The target is 50S ribosomal protein L7 from Clostridiaceae.

Target sequence: MSRFLSFLGITRKSGNAVLGYNKNEETLRTGRLHLLIVSKDAAQNTKEKFVKLAGEAGVPLIEDFTPYELGQALGMDEIAVVGIKDAKMAAKLLSIAGQGQENNK

Starting binder sequence: MDPEEIIEKQERELREALKDYSPELREVFLKVHRKMARAYPIRLEFEPFPGPNNIKITMIYGSGPNGLFMGREKRLLETLKLILEELQ

In silico complex, binder last:
């Protein structure tokens, strides 16, 4: 499991992950999200919706991973939309993505 | 093209894309970009985003994850400062 997905799992264990389409849409409107992750295999209208919402809210967005990969990292089946409520954890995930590292050490 | 020439070109592109933003946002974004571009080769794409002084900046890492940075200046600046701290 990649370093990104391993750290994503930590965000859920600490109570800082927001799971699913509806909860992330709601949480975005409150200004409490610091990162959105939308599966590359999510429905096109889901991807378009969250790009728009993230842009309006000024929230960075990562479009990657299958729903299965996100689910496995979070200890569930499949999930297409994951948000991060903690600013430092969001920045950590973005820094991992920017370094191009995918292998877990 | 020499990797440093690519980074310098990208810095010029970022300065132009962010010319109507605060000097603080431009400088923080440039620092984040330098750190990421020297750690791993990236491409930059720019497109308008709806609303005044909004831009969509995509950092692309080969065929891997995309980092989309867009939206209102204040929130973007706060996010970039946290990312820069993590890259130290």
């Amino acid at each position: 499991m990649s370093r990104f997905l391993s750290f994503l799992g930590i965000t859920r264990k600490s109570g800082n992950a927001v799971l699913g389409y509806n909860k992330n849409e709601e949480t975005l409107r409150t200004g409490r999200l610091h990162l959105l992750i939308v599966s590359k295999d999510a429905a096109q209208n889901t991807k378009e919706k969250f790009v728009k919402l993230a842009g309006e809210a000024g929230v960075p967005l990562i479009e990657d991973f299958t729903p299965y990969e996100l689910g496995q990292a979070l200890g569930m089946d499949e999930i297409a939309v994951v948000g991060i409520k903690d600013a430092k954890m969001a920045a950590k995930l973005l820094s991992i993505a920017g370094q191009g590292q995918e292998n877990n050490k | 093209m020499d990797p440093e020439e690519i980074i310098e070109k990208q810095e010029r592109e970022l300065r132009e894309a962010l010319k109507d933003y605060s000097p603080e946002l431009r400088e923080v974004f440039l620092k984040v970009h330098r750190k990421m571009a020297r750690a791993y080769p990236i491409r930059l794409e720019f497109e308008p985003f709806p609303g005044p002084n909004n831009i969509k900046i995509t950092m692309i890492y080969g065929s891997g994850p995309n980092g989309l940075f867009m939206g209102r200046e204040k929130r973007l600046l706060e996010t970039l400062k946290l990312i820069l701290e993590e890259l130290q």

All structures and outcomes described here are computed predictions, and none has been checked by experiment.

## Variant 1: L82R

Binder L82, in helix 3, rests against target A87. Replacing it with arginine is predicted to be severely damaging. The arginine cannot be placed reliably in the modelled complex, so its contacts offer no explanation, though a charge may be poorly suited to this small nonpolar contact. The starting design remains the parent.

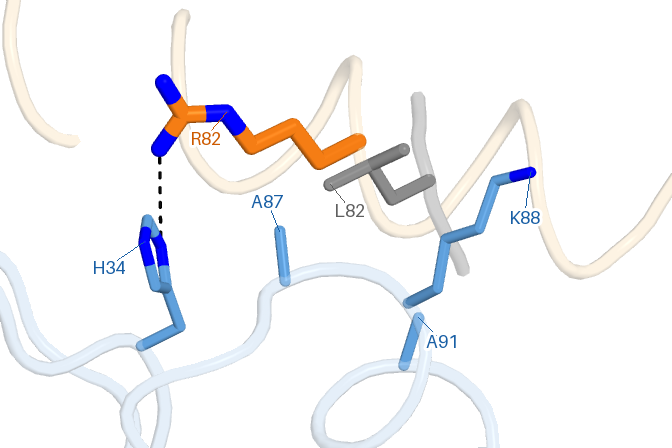
L82R beside target H34, A87, K88 and A91, with the old side chain in gray, the new one in orange and target residues in blue. Dashes in these pictures mark polar contacts in a single prediction; only those that persist from model to model count as bonds in the text.

## Variant 2: Y40Q

Glutamine replaces binder Y40, a loop residue lying against target Q99 and G100. The variant is far superior by the score. Q40 hydrogen-bonds to the backbone of target A97 and G98, and elsewhere binder E86 gains a salt bridge with target K92. Carbonyls near the end of a helix often lack partners, which probably makes an amide more useful here than a ring. This variant becomes the parent.

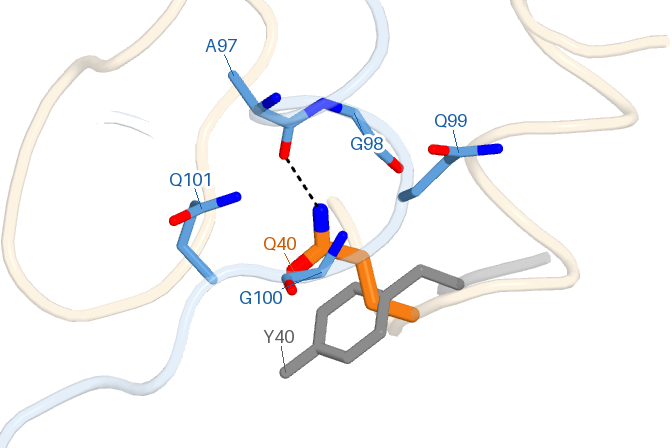
Y40Q with the target stretch from A97 to Q101.

## Variant 3: E86V

Binder E86, in helix 3, touches target A91 and K92 and forms a salt bridge with the lysine. With valine in its place, the predicted effect is strongly negative. V86 contacts only target S95. Loss of the charge pair is a likely cause, perhaps compounded by valine's low helix propensity, and the parent keeps E86.

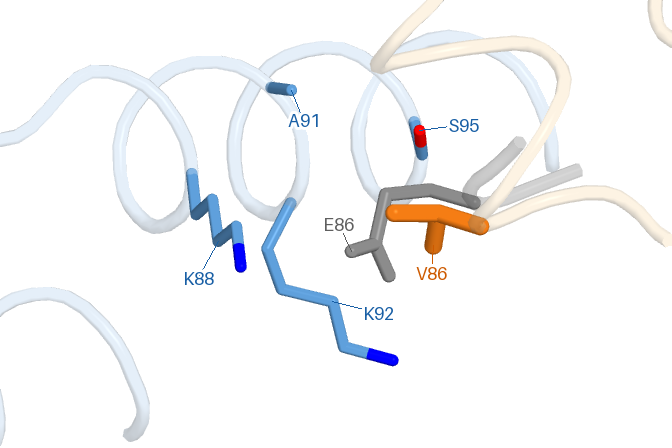
E86V facing target K88, A91, K92 and S95.

## Variant 4: Y61P

This substitution puts proline in strand 2, where binder Y61 only grazes target A97. The result is inferior by the score and is set aside. P61 makes the same marginal contact, while binder P65 gains contacts with target F4 and I62. These changes do not explain the decline; proline, which lacks a backbone NH, may disturb the binder's own sheet.

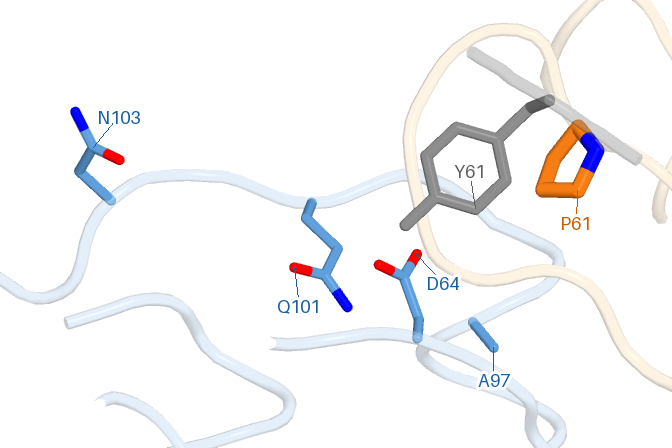
Y61P near target D64, A97, Q101 and N103.

## Variant 5: F49K

Binder F49 reaches from a loop to K52 and G55 on a target helix. Lysine here is predicted to diminish binding sharply. K49 finds no lasting partner, binder L68 loses its packing against target L61, and binder F69 loses target P60 and L94. The ring probably anchors this region by covering the flat surface that glycine leaves exposed. F49 stays.

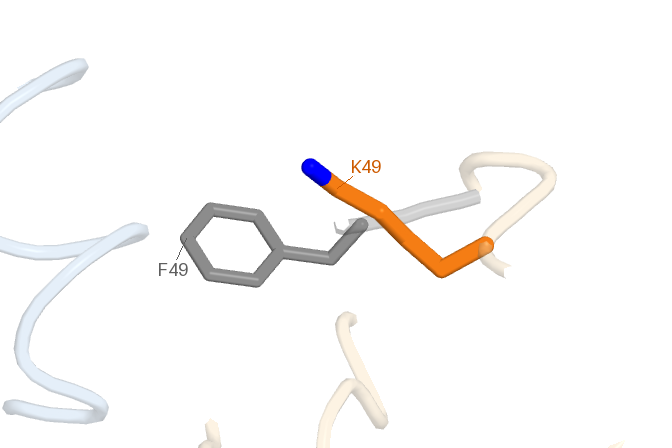
F49K, with the parent binder superimposed on the variant's pose and no target residue near enough to draw.

## Variant 6: L87K

At the end of helix 3, binder L87 lies against target S95 and Q99. Its substitution by lysine is predicted to be damaging. K87 only brushes target K92 and Q99, and the salt bridge from binder E86 to target K92 disappears. Binder Q40 gains contact with target G98, and binder P65 with target F4 and I62, but these do not compensate. Lost leucine packing and a positive charge near the target lysine may both contribute. The parent is unchanged.

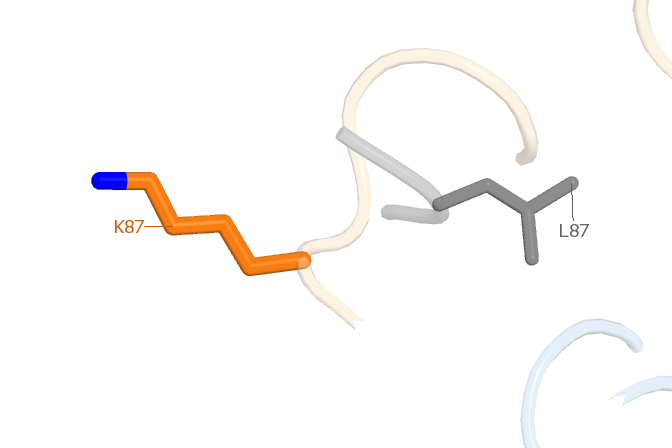
L87K, with the parent binder overlaid on the new pose and no target residue within drawing range.

## Variant 7: F49E

Glutamate now replaces binder F49, the loop residue covering target K52 and G55. This variant is far inferior by the score and is dropped. E49 holds no stable target contact, even with K52, and binder T79 loses target P60. Since both charges fare badly, the likely problem is removal of the nonpolar ring.

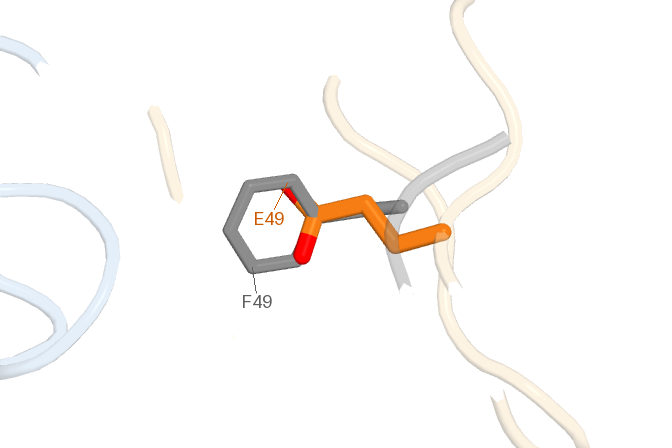
F49E, with the parent binder aligned to the variant's pose and no target residue close enough to show.

## Variant 8: P65M

Binder P65, in strand 3, makes only glancing contact with target E63. Methionine at this position is predicted to boost binding. M65 reaches target F4, I62, D64, F65 and A97; binder L68 also gains target E63, while binder M70 loses target V51. The flexible side chain appears to fill a largely hydrophobic pocket, and removing proline may also suit the strand. P65M joins Y40Q in the parent.

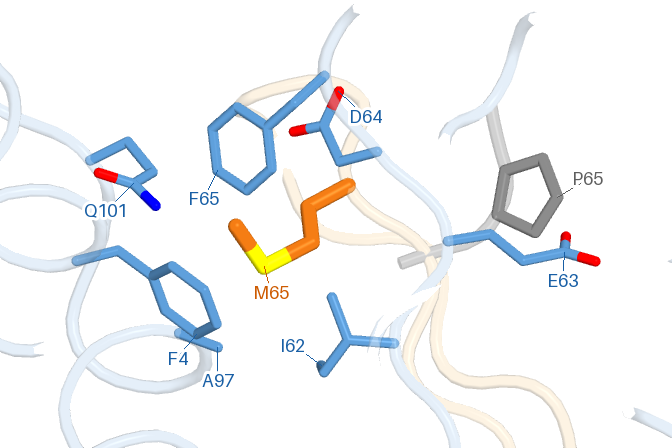
P65M among target F4, I62, E63, D64, F65 and A97, with the previous binder overlaid on the new pose.

## Variant 9: L68M

In strand 3, binder L68 touches target V51, L61 and E63 and pairs with L61 through backbone hydrogen bonding. Changing it to methionine makes essentially no difference by the score. M68 keeps all these interactions, and the backbone of binder A39 gains a hydrogen bond to target N103. Either nonpolar side chain seems adequate, and the parent retains leucine.

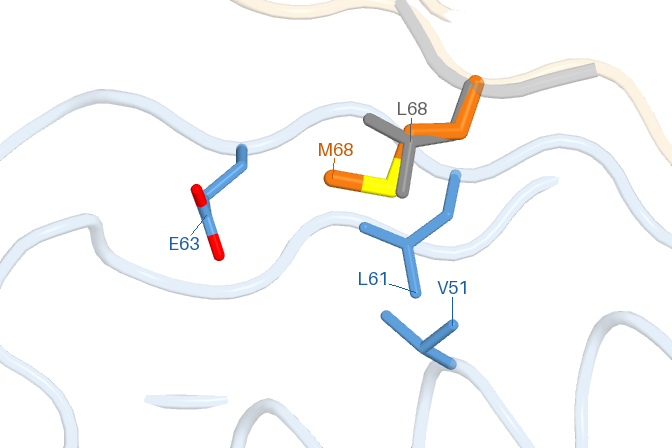
L68M against target V51, L61 and E63.

## Variant 10: Q40Y

Binder Q40, which hydrogen-bonds from its loop to the backbone of target A97 and G98, reverts to tyrosine. The predicted effect is negative, and large. Y40 lies against target Q99 and G100 without those bonds, while binder F49 loses target K52 and binder L68 loses target E63. This mirrors variant 2 and supports the inference that the amide's hydrogen bonds matter. Q40 is kept.

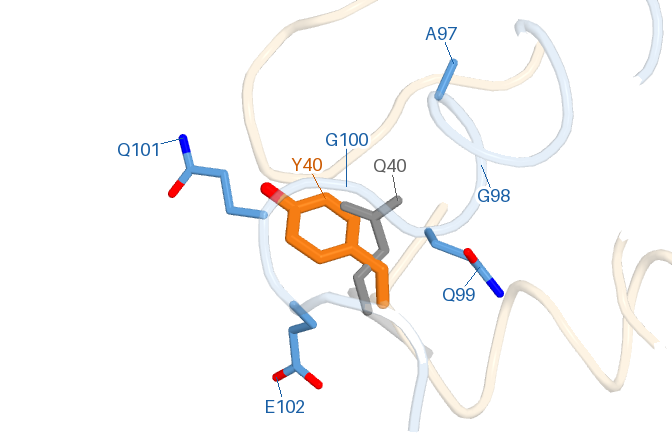
Q40Y alongside target residues A97 to E102.

## Variant 11: M70F

Phenylalanine replaces binder M70, a strand 3 residue that meets target A54 and G55. The substitution is predicted to be advantageous. F70 keeps those contacts and adds target V51 and V59, suggesting that a broad ring covers this nonpolar patch more fully. Binder R72 gains contact with target G58 and a hydrogen bond to the target E56 backbone, and binder I83 gains target S95. Binder R75 and T79 lose target G58 and P60, respectively. M70F is carried forward.

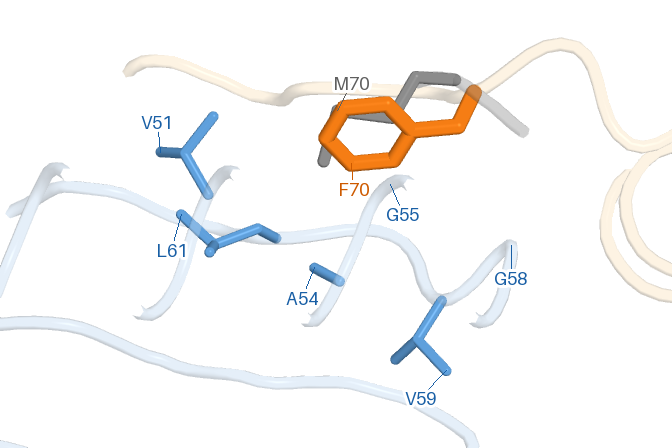
M70F with target V51, A54, G55, G58, V59 and L61.

## Variant 12: E86D

Aspartate shortens binder E86, the helix 3 residue that touches target A91 and pairs with target K92. The change is predicted to be tolerated, with no clear gain. D86 keeps the salt bridge and trades target A91 for packing and a hydrogen bond at S95. Together with E86V, this suggests that charge matters more than length. The parent keeps glutamate.

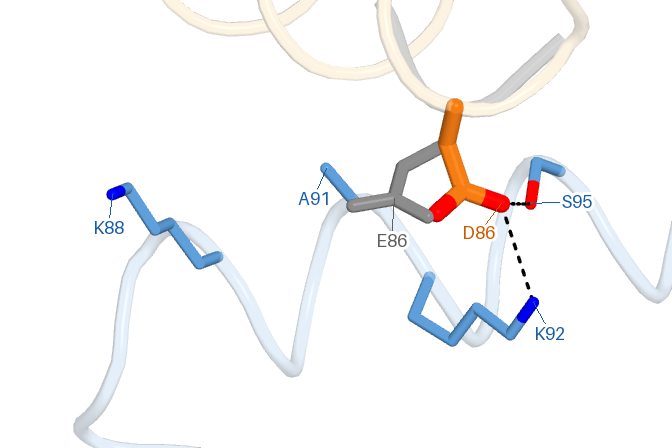
E86D opposite target K88, A91, K92 and S95.

## Variant 13: R75I

Binder R75, in helix 3, hydrogen-bonds to the backbone of target L33 and A57. With isoleucine there, the design is about level with the parent by the score. I75 gives up the bonds and touches target G58. The arginine's bonds may be worth little more than the bonds to water they replace. The substitution is not adopted.

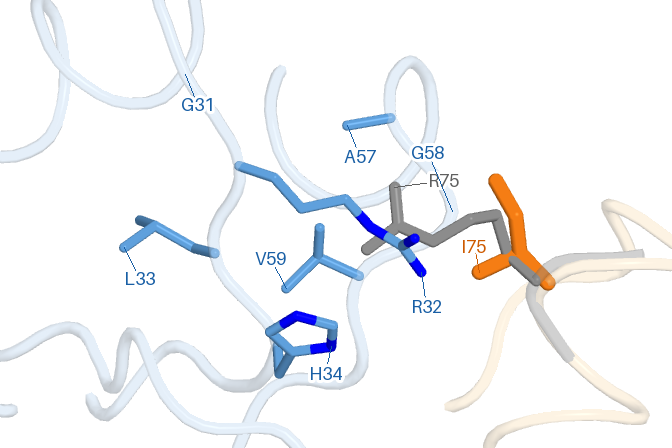
R75I near target G31 to H34 and A57 to V59.

## Variant 14: A39N

Asparagine takes the place of binder A39, which touches target Q99 from helix 2. The predicted effect is neutral. N39 meets the same residue and adds no hydrogen bond to the target, so its amide apparently has little to do. Alanine remains.

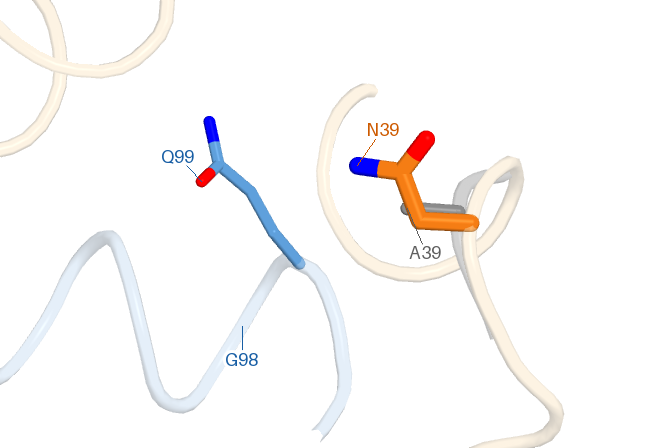
A39N next to target G98 and Q99.

## Variant 15: L82F

Binder L82, the helix 3 contact with target A87, becomes phenylalanine. This is predicted neither to boost nor to diminish binding appreciably. F82 extends over target A87, K88 and A91, but the added coverage seems to offer little beyond what leucine provides. The parent stays as it is.

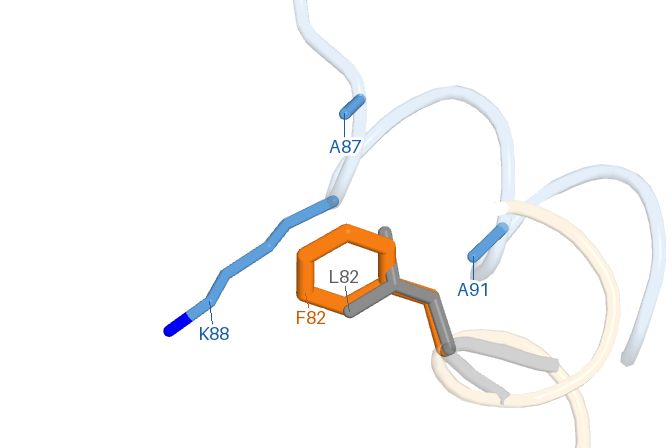
L82F over target A87, K88 and A91.

## Variant 16: L82M

Methionine replaces the same binder leucine beside target A87. It is predicted to be tolerated, without benefit, and is not carried forward. M82 touches target A87 and K88. Given the phenylalanine and arginine results, this position seems to care more about nonpolar character than shape. Binder E86 also loses its salt bridge to target K92 here, so that bridge alone may not explain the cost of E86V.

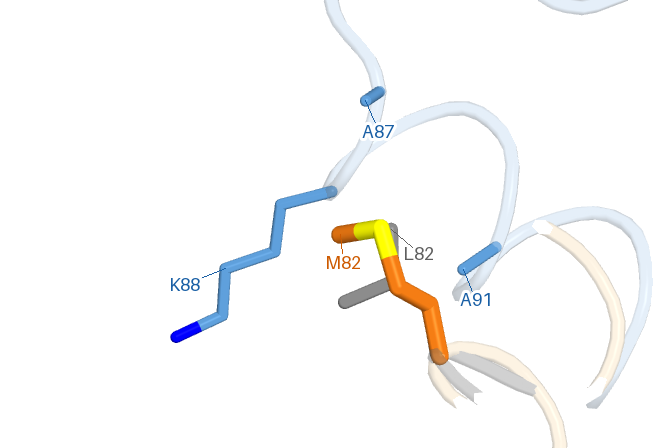
L82M beside target A87, K88 and A91.

## Variant 17: R72I

From a loop, binder R72 touches target G58 and hydrogen-bonds to the backbone of target E56. An isoleucine variant is roughly equivalent by the score. I72 keeps only the G58 contact, while binder N54 gains a hydrogen bond to the backbone of target G55, which may offset the loss. The parent retains R72.

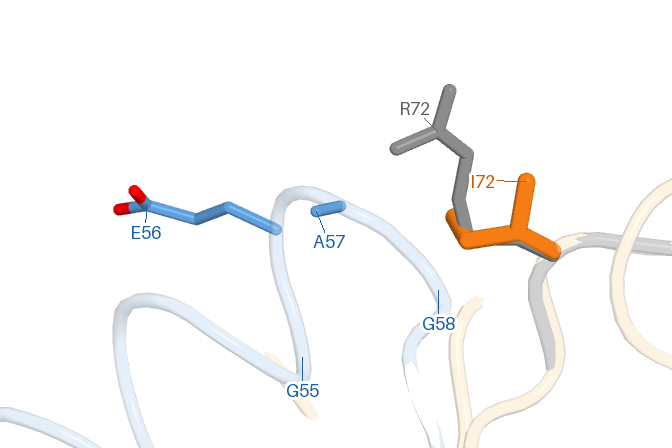
R72I with target G55, E56, A57 and G58.

## Variant 18: R75A

Alanine truncates binder R75, the helix 3 side chain bonded to the backbone of target L33 and A57. Predicted binding is essentially unchanged. A75 touches target G58, as isoleucine does, reinforcing the inference that the arginine's hydrogen bonds are dispensable. The parent stands.

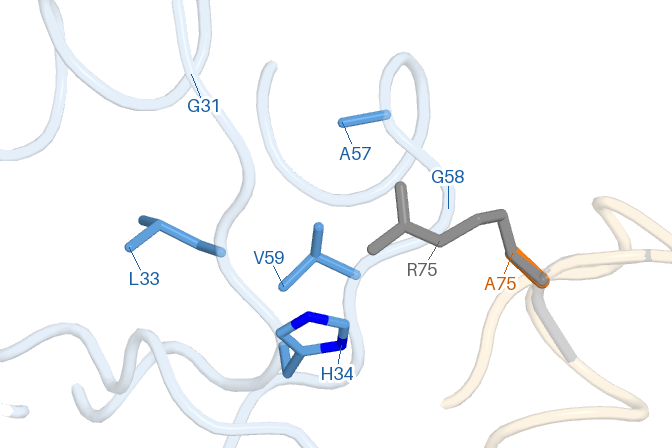
R75A near target G31, L33, H34, A57, G58 and V59.

## The resulting design

The best design carries Y40Q, P65M and M70F. It is far superior to the start by the score, and its interface is predicted with confidence.

Final binder sequence: MDPEEIIEKQERELREALKDYSPELREVFLKVHRKMARAQPIRLEFEPFPGPNNIKITMIYGSGMNGLFFGREKRLLETLKLILEELQ

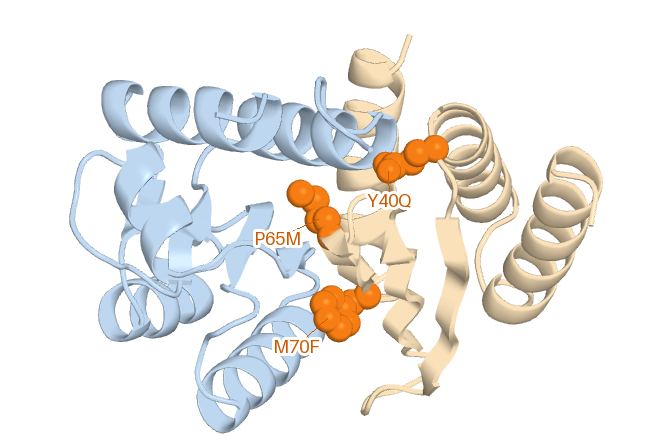
The final complex, with the target in pale blue, the binder in pale orange and side chains that differ from the start as orange spheres.

The predictions favor a binder strand paired with the target's strand, through backbone hydrogen bonds from binder N66 and L68 to target E63 and L61, with nonpolar side chains around it. They prefer methionine at binder position 65 for the pocket formed by target F4, I62 and F65, and phenylalanine at binder positions 49 and 70 for the surface around target V51 and G55. Leucine and methionine serve equally at binder position 68.

Along the target helix from A87 to Q99, the predictions favor glutamine at binder position 40 to reach the backbone, an acidic residue at 86 near target K92, and nonpolar residues at binder positions 82 and 87. Binder positions 39, 72 and 75 accept the substitutions tried, with no clear gain. The binder changes to avoid, by these predictions, are either charge at 49, arginine at 82, lysine at 87, valine at 86, tyrosine at 40, and proline at strand positions 61 and 65.